The target is the YolD-like family protein from Bacillaceae: MAHDRGSIKWTSLMIPEHVELLKRTWEELERKQKPMIDEQRQEEINVKLQMALKDALTVEIQYFENHDYHKVKGKIGNIDLQNKHIKIVDHCLPLENIIDVYVD
The starting antibody, heavy chain (H:) then light chain (L:), each numbered sequentially: VH: QVQLVESGGGVVQPGRSLRLSCAASGFTFSKNRMHWVRQAPGKGLEWVAVIRRDENKKSYIESVKGRFTISRDNSKNTLYLQMNSLRVEDTAVYYCALTDPLLLTGLENWGQGTLVTVSS VL: DVVMTQSPLSLAVTLGQPASISCRSTQSSSSKYGYIPVNWFQQRPGQSPRRLIYKATDRDSGVPDRFSGSESGTDFTLKISRVEAEDVGLYYCMQDLRGIATFGQGTKVEIK

Structure prediction before any mutation:
Amino acid sequence: MAHDRGSIKWTSLMIPEHVELLKRTWEELERKQKPMIDEQRQEEINVKLQMALKDALTVEIQYFENHDYHKVKGKIGNIDLQNKHIKIVDHCLPLENIIDVYVD
Amino acid sequence: QVQLVESGGGVVQPGRSLRLSCAASGFTFSKNRMHWVRQAPGKGLEWVAVIRRDENKKSYIESVKGRFTISRDNSKNTLYLQMNSLRVEDTAVYYCALTDPLLLTGLENWGQGTLVTVSS
Amino acid sequence: DVVMTQSPLSLAVTLGQPASISCRSTQSSSSKYGYIPVNWFQQRPGQSPRRLIYKATDRDSGVPDRFSGSESGTDFTLKISRVEAEDVGLYYCMQDLRGIATFGQGTKVEIK
């Protein structure tokens, strides 16, 4: 069950440092976990990335970072296989953090 | 840093069995696809088998189906090849190799090989 | 199924001269998304194979720049701009389709 985040019913009795500590504790309990991508799905993602780089296609990439999901849309600038990163727009993303790719 | 070390080769008679091992270090073993590739004396490279991150997903070259079983133990960072009903034509150096499925490339690191000789 | 055919199967080269090895795949370079990468491997006498080229054109770390790869359709080429003594050995092209690796027959490079 999701916890009620940000309850303020205690704030009148607490100093700011205690409120911030409680908020951080609740946020930690609600942190999202990185999904496990099976190998077939991983291969499909990687094929899409390579095709999009080769053909200069616009993609939307969903990635996992800092315990949450994010999206970026644009053209892939580079895929660095040695360091396992991808450059897209102004982002440098670890390949392992890519969850989904949509090719326009 | 990536190291793959094969062991378990030797001289055996036709119809016997051998189990090869490949000890892995320097990378996250469980995230990699693992392969066996063999090379008969004076011959070219022949891919033998692959086991994927899902250890139930395996593929083999036709000539070894039903006789060879690839397996892995991710807790021990070890790849195996159980070779049953060995034939003279199975004589080869056996290499293990890895592929990172993130990269769509293939066989970027190889072991040093272990020799299997099947003869009367 | 993928079949890769190398040419020539044997190549004798004078030191310092160029060498060229061709590989043709029976699969088009097209996959579901238009891409099946080709890799090149070197095997020196008495050693295990090592990868030289991936994605048809990209050199692996530590590979000298005298090695280069190119592609045109289903045709792939490995070039050595100036053959050195340590380049003696066997060379293989390989294509990986969904985890199944297919090698060419190999090309023996030797110094004449």
């Amino acid at each position: 069950m999701a916890h009620d985040r940000g309850s303020i019913k205690w704030t009148s009795l607490m100093i700011p440092e205690h409120v911030e500590l409680l908020k951080r504790t609740w946020e930690e309990l609600e942190r999202k976990q990185k999904p496990m991508i099976d190998e077939q799905r991983q291969e499909e993602i990687n094929v899409k990335l390579q095709m999009a780089l080769k053909d200069a296609l616009t993609v939307e990439i969903q990635y996992f970072e800092n315990h949450d999901y994010h999206k970026v849309k644009g053209k892939i600038g580079n895929i660095d296989l040695q360091n396992k990163h991808i450059k897209i727009v102004d982002h440098c993303l670890p390949l392992e953090n890519i969850i989904d790719v949509y090719v326009d | 840093q990536v190291q793959l070390v094969e062991s378990g080769g030797g001289v055996v008679q036709p119809g016997r069995s051998l189990r090869l091992s490949c000890a892995a270090s320097g990378f996250t073993f469980s995230k990699n696809r693992m392969h066996w590739v063999r090379q008969a004396p004076g011959k070219g490279l022949e891919w033998v088998a692959v086991i994927r991150r899902d250890e139930n997903k395996k593929s083999y070259i036709e000539s070894v189906k039903g006789r060879f079983t690839i397996s892995r133990d991710n807790s021990k960072n070890t790849l195996y090849l159980q070779m049953n009903s060995l034939r003279v034509e199975d004589t080869a150096v056996y290499y293990c190799a890895l592929t990172d499925p993130l990269l769509l490339t293939g066989l970027e690191n190889w072991g040093q090989g272990t020799l299997v000789t099947v003869s009367s | 199924d993928v079949v890769m055919t190398q040419s020539p199967l044997s190549l004798a080269v004078t030191l310092g001269q160029p060498a060229s090895i061709s590989c043709r795949s029976t699969q088009s370079s097209s996959s579901k998304y238009g891409y099946i990468p080709v890799n090149w491997f070197q095997q020196r006498p008495g050693q295990s194979p090592r990868r030289l080229i991936y994605k048809a054109t990209d050199r692996d770390s530590g590979v000298p720049d005298r090695f280069s790869g190119s592609e045109s359709g289903t045709d792939f080429t490995l070039k050595i701009s100036r053959v050195e003594a340590e380049d003696v050995g066997l060379y293989y092209c390989m294509q990986d389709l969904r985890g199944i690796a297919t090698f060419g027959q190999g090309t023996k490079v030797e110094i004449k």

No laboratory binding measurements enter this document; every structure and every effect described is computed.

## Trial 1: H:33, H:57 and H:104

The starting design is the first running best. What happens when it takes H:R33→K in CDR-H1, H:K57→Q in CDR-H2 and H:L104→S in CDR-H3?

Prediction: the mutant ranks worse, so the starting design stays the running best. H:R33 had formed salt bridges with the target's E39 and E43, and H:L104 had packed against N46, V47 and Q50; H:K57 had no steady contact. The model finds no reliable placement for the mutant, so its new contacts can't be read. Serine's smaller side chain probably offers less to pack at 104, but the three effects can't be separated.

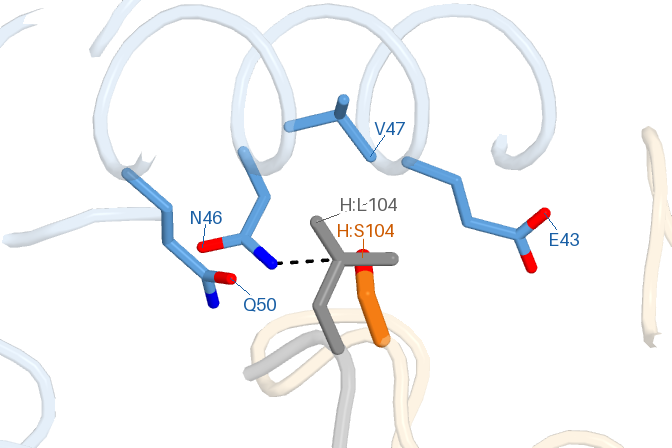
Close-up of H:L104→S, with the old side chain gray, the new one orange and the target's E43, N46, V47 and Q50 blue. Only one of the repeated predictions is pictured each time, with dashes for its possible hydrogen bonds; the text follows the consensus of the predictions, so the two can differ.

## Trial 2: H:102, H:103 and H:104

Three neighbouring leucines in CDR-H3 change together: H:L102→Q, H:L103→K and H:L104→Q. Does the running best gain or lose?

Prediction: it loses; the mutant is a poorer predicted binder and is set aside. H:L102 had packed on the target's Q42 and E96, with its backbone hydrogen-bonded to N46. H:L103 had packed on L81 and K84, and H:L104 on N46, V47 and Q50. No dependable pose replaces these contacts. A likely factor is the swap of three nonpolar side chains for polar or charged ones, though no single edit can be blamed.

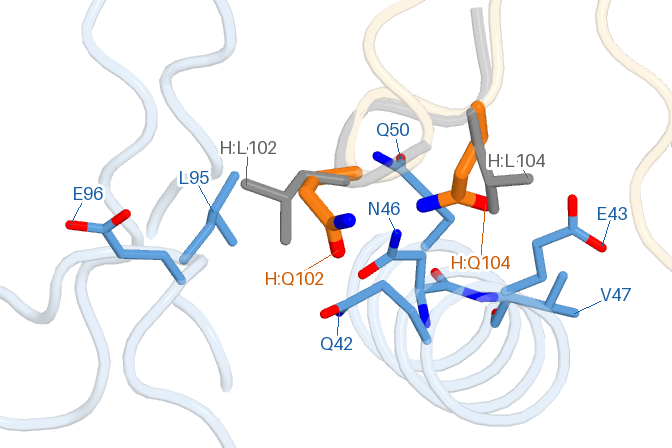
Close-up of H:L102→Q and H:L104→Q, laid onto the earlier design's pose, with the target's Q42, E43, N46, V47, Q50, L95 and E96.

## Trial 3: H:103

Now one edit stands alone in CDR-H3: H:L103→K. How does lysine compare with leucine here?

Prediction: the edit is predicted to impair binding, and leucine stays. H:L103 had packed on the target's L81 and K84, while the lysine mutant has no trustworthy modelled position. Lysine would bring a positive charge towards the target's own positive K84, which may explain the drop. Because nothing else changed, this loss belongs to H:L103→K.

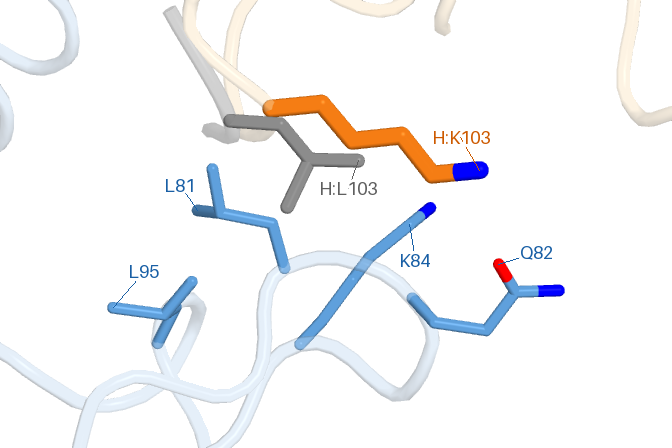
Close-up of H:L103→K, with the target's L81, Q82, K84 and L95.

## Trial 4: H:33, H:102 and L:34

What follows from combining H:R33→K in CDR-H1, H:L102→E in CDR-H3 and L:G34→N in CDR-L1?

Prediction: the mutant is less likely to bind, by the model, and the running best is unchanged. The old H:R33 salt bridges to the target's E39 and E43 and the H:L102 packing on Q42 and E96 are no longer supported by a reliable pose. L:G34 had no steady contact to lose. Glutamate at 102 would sit near the target's E96, so repulsion between negative charges is a plausible contributor, but the trial doesn't isolate it.

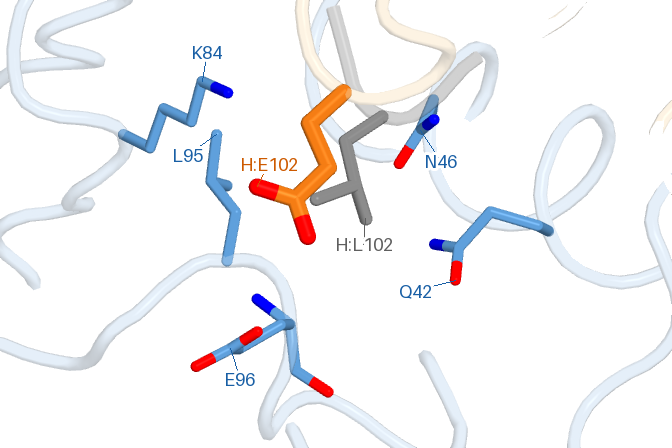
Close-up of H:L102→E, laid onto the earlier design's pose, with the target's Q42, N46, K84, L95 and E96.

## Trial 5: H:101, H:103 and L:54

Two CDR-H3 edits, H:P101→A and H:L103→H, join L:Y54→D in the light-chain framework. Is the trio an advance?

Prediction: no, it ranks worse than the running best and isn't kept. H:P101 had packed on the target's E39, with a backbone hydrogen bond to N46. H:L103 had packed on L81 and K84, and L:Y54 also on L81. The mutant's arrangement is too uncertain to show what survives. An aspartate beside nonpolar L81 looks unfavourable, though its share of the loss is unknown.

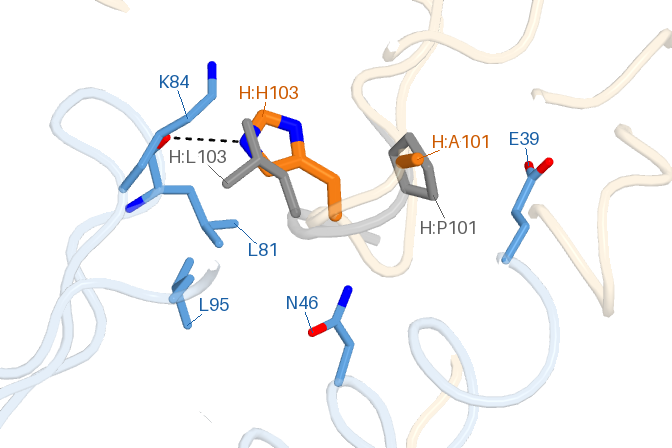
Close-up of H:L103→H and H:P101→A, with the target's E39, N46, L81, K84 and L95.

## Trial 6: H:102, H:104 and L:33

Suppose H:L102→V and H:L104→Q enter CDR-H3 while L:Y33→K enters CDR-L1. Where does this mutant land?

Prediction: below the running best, which remains in place. Leucine 102 had packed on the target's Q42 and E96, and leucine 104 on N46, V47 and Q50; L:Y33 had made no steady contact. Again the model can't place the mutant with confidence. Valine is nonpolar like leucine but smaller, so reduced packing at 102 may contribute alongside the other two edits.

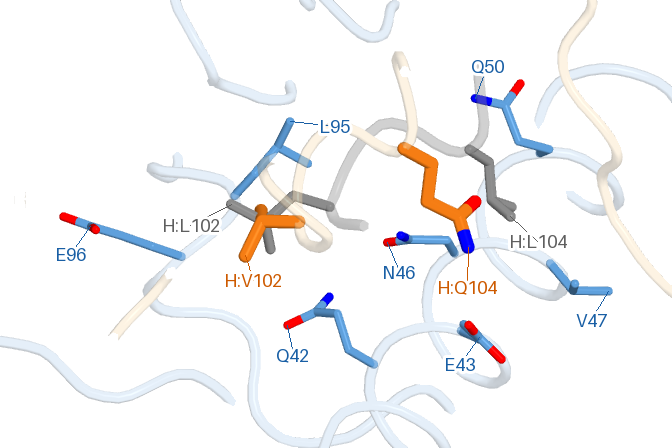
Close-up of H:L102→V and H:L104→Q, with the target's Q42, E43, N46, V47, Q50, L95 and E96.

## Trial 7: L:99

L:G99, in CDR-L3, has no steady contact with the target. What does L:G99→Q do?

Prediction: the mutant ranks about the same, and glycine is retained. The new glutamine does reach the target, packing on E43 and hydrogen-bonding to it. Glycine has no side chain with which to do this. Yet the added contact brings no clear predicted benefit, and the contacts don't say why.

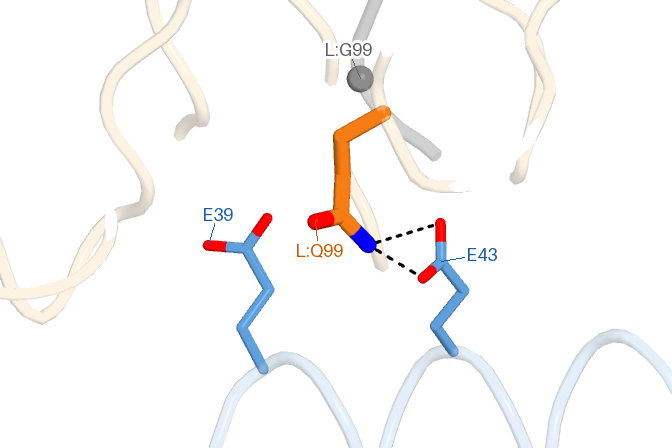
Close-up of L:G99→Q, with the target's E39 and E43.

## Trial 8: H:104, L:54 and L:96

Three modest substitutions come together: H:L104→I in CDR-H3, L:Y54→V in the framework and L:D96→E in CDR-L3. What is their joint effect?

Prediction: the mutant ranks better, and all three edits carry forward. The contacts don't readily explain it. H:I104 keeps its packing on the target's N46 but loses that on V47 and Q50, and L:V54 makes only slight contact with L81. L:E96, like the aspartate before it, has no steady contact. Elsewhere, L:Y35 gains packing on K54. The credit belongs to the set, not to any one member.

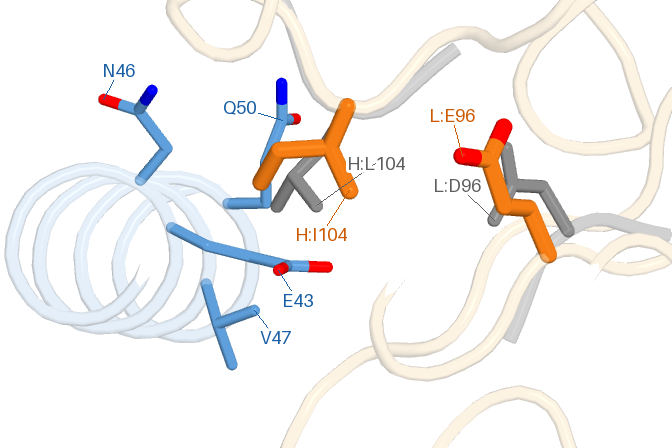
Close-up of H:L104→I and L:D96→E, with the target's E43, N46, V47 and Q50.

## Trial 9: L:35

In CDR-L1 of the new running best, L:Y35 packs on the target's Q50 and K54. What does L:Y35→L change?

Prediction: little; the two designs rank about level, and tyrosine stays. Leucine has no steady contact with the target, so both packing contacts vanish without a clear predicted cost. The aromatic ring therefore seems to matter little here, at least in this version of the design.

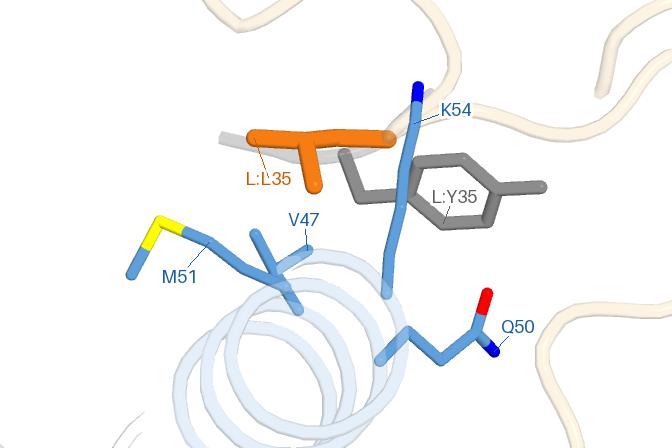
Close-up of L:Y35→L, with the target's V47, Q50, M51 and K54.

## Trial 10: H:104, L:61 and L:99

Can larger side chains at three sites help? The edits are H:I104→H in CDR-H3, L:S61→Y in CDR-L2 and L:G99→Y in CDR-L3.

Prediction: the mutant is roughly equal to the running best and isn't adopted. H:H104 packs on the target's N46 and V47 and hydrogen-bonds to E43. L:Y61 packs on Q82, where serine had hydrogen-bonded, and L:Y99 packs on E39 where glycine had only brushed E43. Meanwhile, L:Y35 loses K54. Gains and losses may offset one another, but the separate effects are hidden.

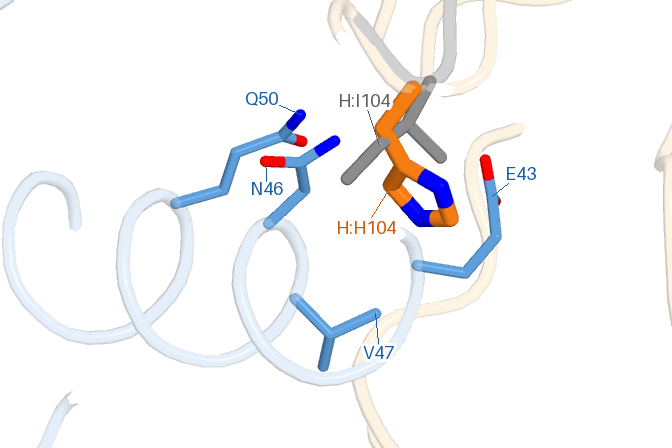
Close-up of H:I104→H, with the target's E43, N46, V47 and Q50.

## Trial 11: L:29, L:38 and L:54

The light chain takes L:S29→Y and L:V38→L in CDR-L1, plus L:V54→Y in the framework, which restores the starting residue. How does the mutant rank?

Prediction: better, so all three edits join the running best. Their own contacts offer no explanation: positions 29 and 38 have no steady contact before or after, and position 54 touches the target's L81 only lightly in both cases. Elsewhere, H:I104 gains packing on L81 and L:Y35 on V47. Against that, H:R33 loses its salt bridge with E43, H:L102 its backbone hydrogen bond to N46, and L:Y35 its packing on K54.

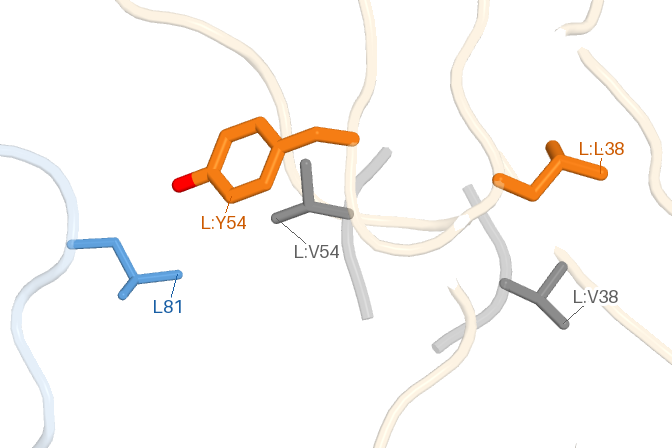
Close-up of L:V54→Y and L:V38→L, with the target's L81.

## Trial 12: H:102

A single CDR-H3 edit, H:L102→S, now tests this position alone. What does it do?

Prediction: the mutant ranks far worse, and leucine is retained. H:L102 had packed on the target's Q42 and E96; with serine, no reliable pose emerges. Serine is smaller and polar, so lost packing is a reasonable inference. As the only change, it carries the whole predicted loss.

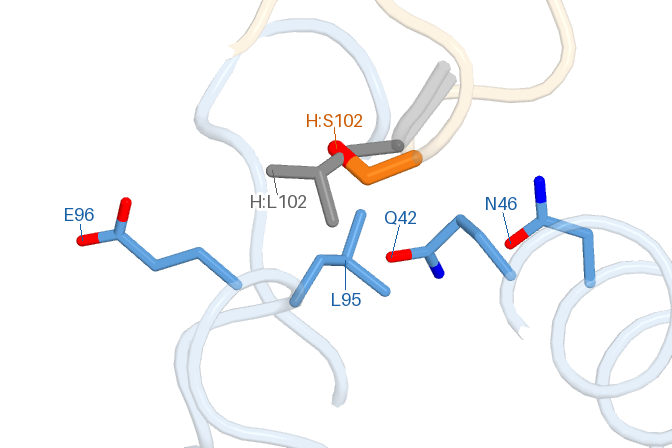
Close-up of H:L102→S, with the target's Q42, N46, L95 and E96.

## Trial 13: L:99

L:G99→Q in CDR-L3 returns, now on a background that includes the edits kept from trials 8 and 11. Is the result the same as in trial 7?

Prediction: no, the mutant is now a far better predicted binder, and glutamine is carried forward. It packs on the target's E39 and hydrogen-bonds to Q40 and E43. In addition, H:R33 gains packing on E39, and the backbone of L:R98 gains a hydrogen bond to E43. A polar side chain where glycine had none probably helps, but the earlier neutral result shows that the benefit depends on the surrounding design. Which earlier edit matters isn't resolved.

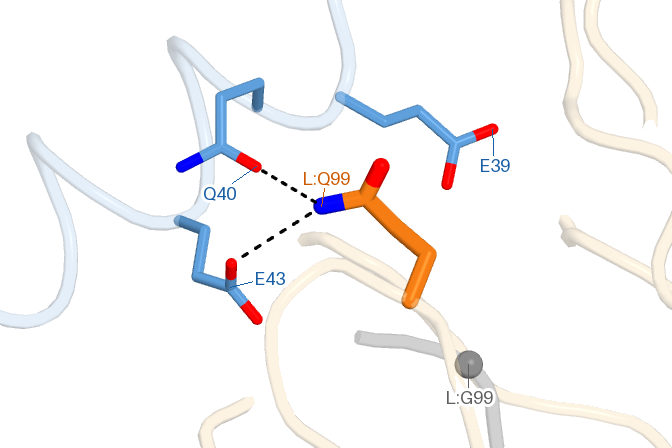
Close-up of L:G99→Q, with the target's E39, Q40 and E43.

## Trial 14: H:53, H:57 and L:32

What if H:R53→Y and H:K57→R in CDR-H2 are combined with L:K32→E in CDR-L1?

Prediction: the mutant ranks far worse and is dropped. H:Y53 still hydrogen-bonds to the target's backbone and packs on D38 and E39, but arginine's salt bridge with E39 is gone. H:R57 barely meets Q40, whereas lysine had paired with D38. L:32 touches V47 only lightly either way. Also lost are the H:K31 salt bridge with E96, the L:R98 backbone bond to E43 and the L:Q99 packing on E39. Fewer opposite-charge pairs could account for much of the fall, without singling out one edit.

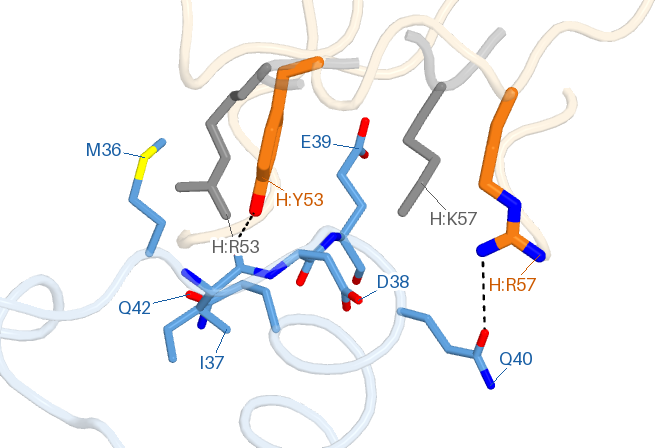
Close-up of H:R53→Y and H:K57→R, with the target's M36, I37, D38, E39, Q40 and Q42.

## Trial 15: H:102, H:104 and L:99

H:L102→F and H:I104→L keep nonpolar side chains in CDR-H3, while L:Q99→G restores the starting glycine. Does the combination hold up?

Prediction: it is far less likely to bind, by the model, and nothing is kept. The running best had H:L102 on the target's Q42 and E96, H:I104 on N46 and Q50, and L:Q99 packed on E39 with hydrogen bonds to Q40 and E43. None of this can be confirmed in the mutant. Losing glutamine's polar side chain likely contributes; the effects of the other edits remain unseparated.

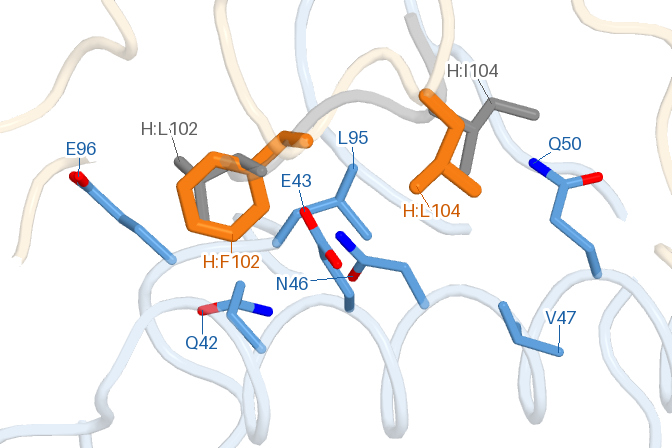
Close-up of H:L102→F and H:I104→L, with the target's Q42, E43, N46, V47, Q50, L95 and E96.

## Trial 16: H:53, H:101 and L:34

Consider H:R53→N in CDR-H2, H:P101→T in CDR-H3 and L:G34→E in CDR-L1. What is the outcome?

Prediction: together they are predicted to impair binding severely, leaving the running best intact. H:R53 had formed a salt bridge with the target's E39 and hydrogen-bonded to the backbone of I37. H:P101 had packed on E39, its backbone bonded to N46. No sound pose shows either role preserved. Asparagine lacks arginine's positive charge, a probable but not isolated cause.

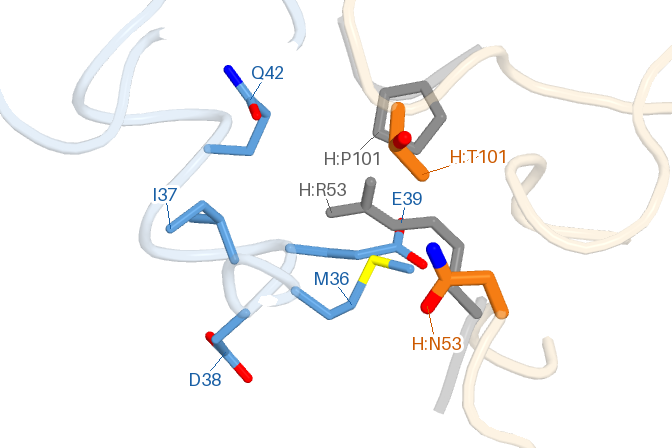
Close-up of H:R53→N and H:P101→T, laid onto the earlier design's pose, with the target's M36, I37, D38, E39 and Q42.

## Trial 17: H:102, H:104 and L:98

Two arginines enter CDR-H3 through H:L102→R and H:I104→R, as L:R98→P alters CDR-L3. How does this compare?

Prediction: the mutant is a far poorer predicted binder, and the running best stands. H:L102 had packed on the target's Q42 and E96, H:I104 on N46 and Q50, and the backbone of L:R98 had bonded to E43. The model gives no secure replacement for these contacts. Large charged side chains may fit poorly where nonpolar ones had packed, though the proline edit clouds the comparison.

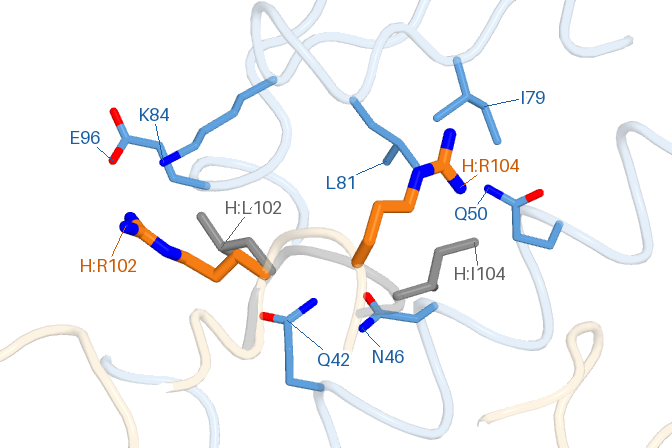
Close-up of H:L102→R and H:I104→R, laid onto the earlier design's pose, with the target's Q42, N46, Q50, I79, L81, K84 and E96.

## Trial 18: L:33

L:Y33, in CDR-L1, only grazes the target's V47. What does L:Y33→W offer?

Prediction: no clear change in rank, so tyrosine stays. Tryptophan, a larger aromatic residue, does pack on V47, but this extra contact isn't matched by a predicted gain.

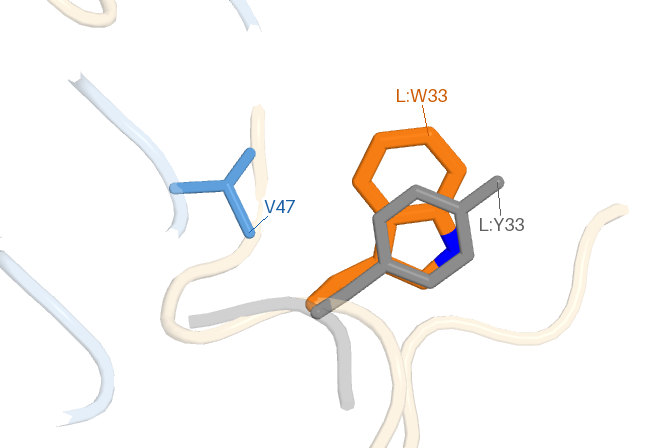
Close-up of L:Y33→W, with the target's V47.

## The final design

The overall best is the design from trial 13, predicted to be a far better binder than the start. It differs by H:L104→I, L:S29→Y, L:V38→L, L:D96→E and L:G99→Q: VH: QVQLVESGGGVVQPGRSLRLSCAASGFTFSKNRMHWVRQAPGKGLEWVAVIRRDENKKSYIESVKGRFTISRDNSKNTLYLQMNSLRVEDTAVYYCALTDPLLITGLENWGQGTLVTVSS VL: DVVMTQSPLSLAVTLGQPASISCRSTQSYSSKYGYIPLNWFQQRPGQSPRRLIYKATDRDSGVPDRFSGSESGTDFTLKISRVEAEDVGLYYCMQELRQIATFGQGTKVEIK

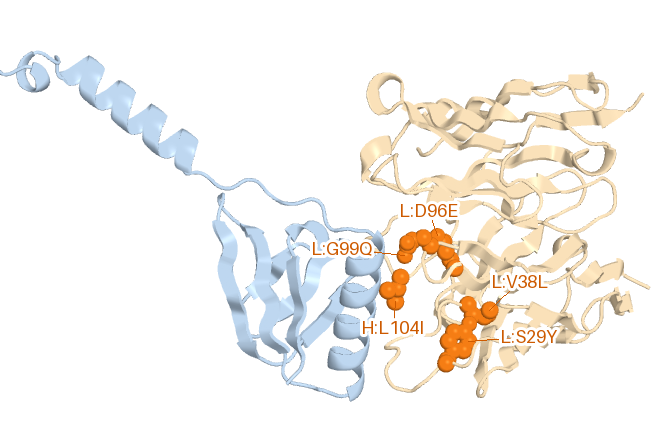
The whole final complex, with the target pale blue, the binder pale orange and the side chains that differ from the start shown as orange spheres.

## What this target wants from a binder

The predictions favor positive side chains facing the target's acidic residues. In the final model, H:K31 pairs with E96, H:R33 and H:R53 with E39, and H:K57 with D38. Replacements at 33, 53 and 57 appear only in losing combinations, so their individual costs are uncertain. H:D100, never edited, supplies the opposite charge for K84.

In CDR-H3, leucine is the favored choice at 102 and 103. Serine at 102 and lysine at 103 each lose alone, and every other replacement tried there belongs to a losing group. H:P101 is best kept, with less certainty, since alanine and threonine were tried only in company. At 104, isoleucine belongs to the best design and histidine to a neutral mutant, while serine, glutamine, leucine and arginine occur in losing ones; none was tested alone.

At L:99, a polar side chain that can reach Q40 and E43 is favored, but glutamine's large advantage appears only in the later background. L:33 and L:35 seem more tolerant: tryptophan and leucine, respectively, make little difference.

The predictions advise against polar or charged substitutes for H:L102, added positive charge near K84, and the loss of positive charge near E39. They also caution that a new contact isn't always a gain, and that some gains have no visible explanation in the contacts.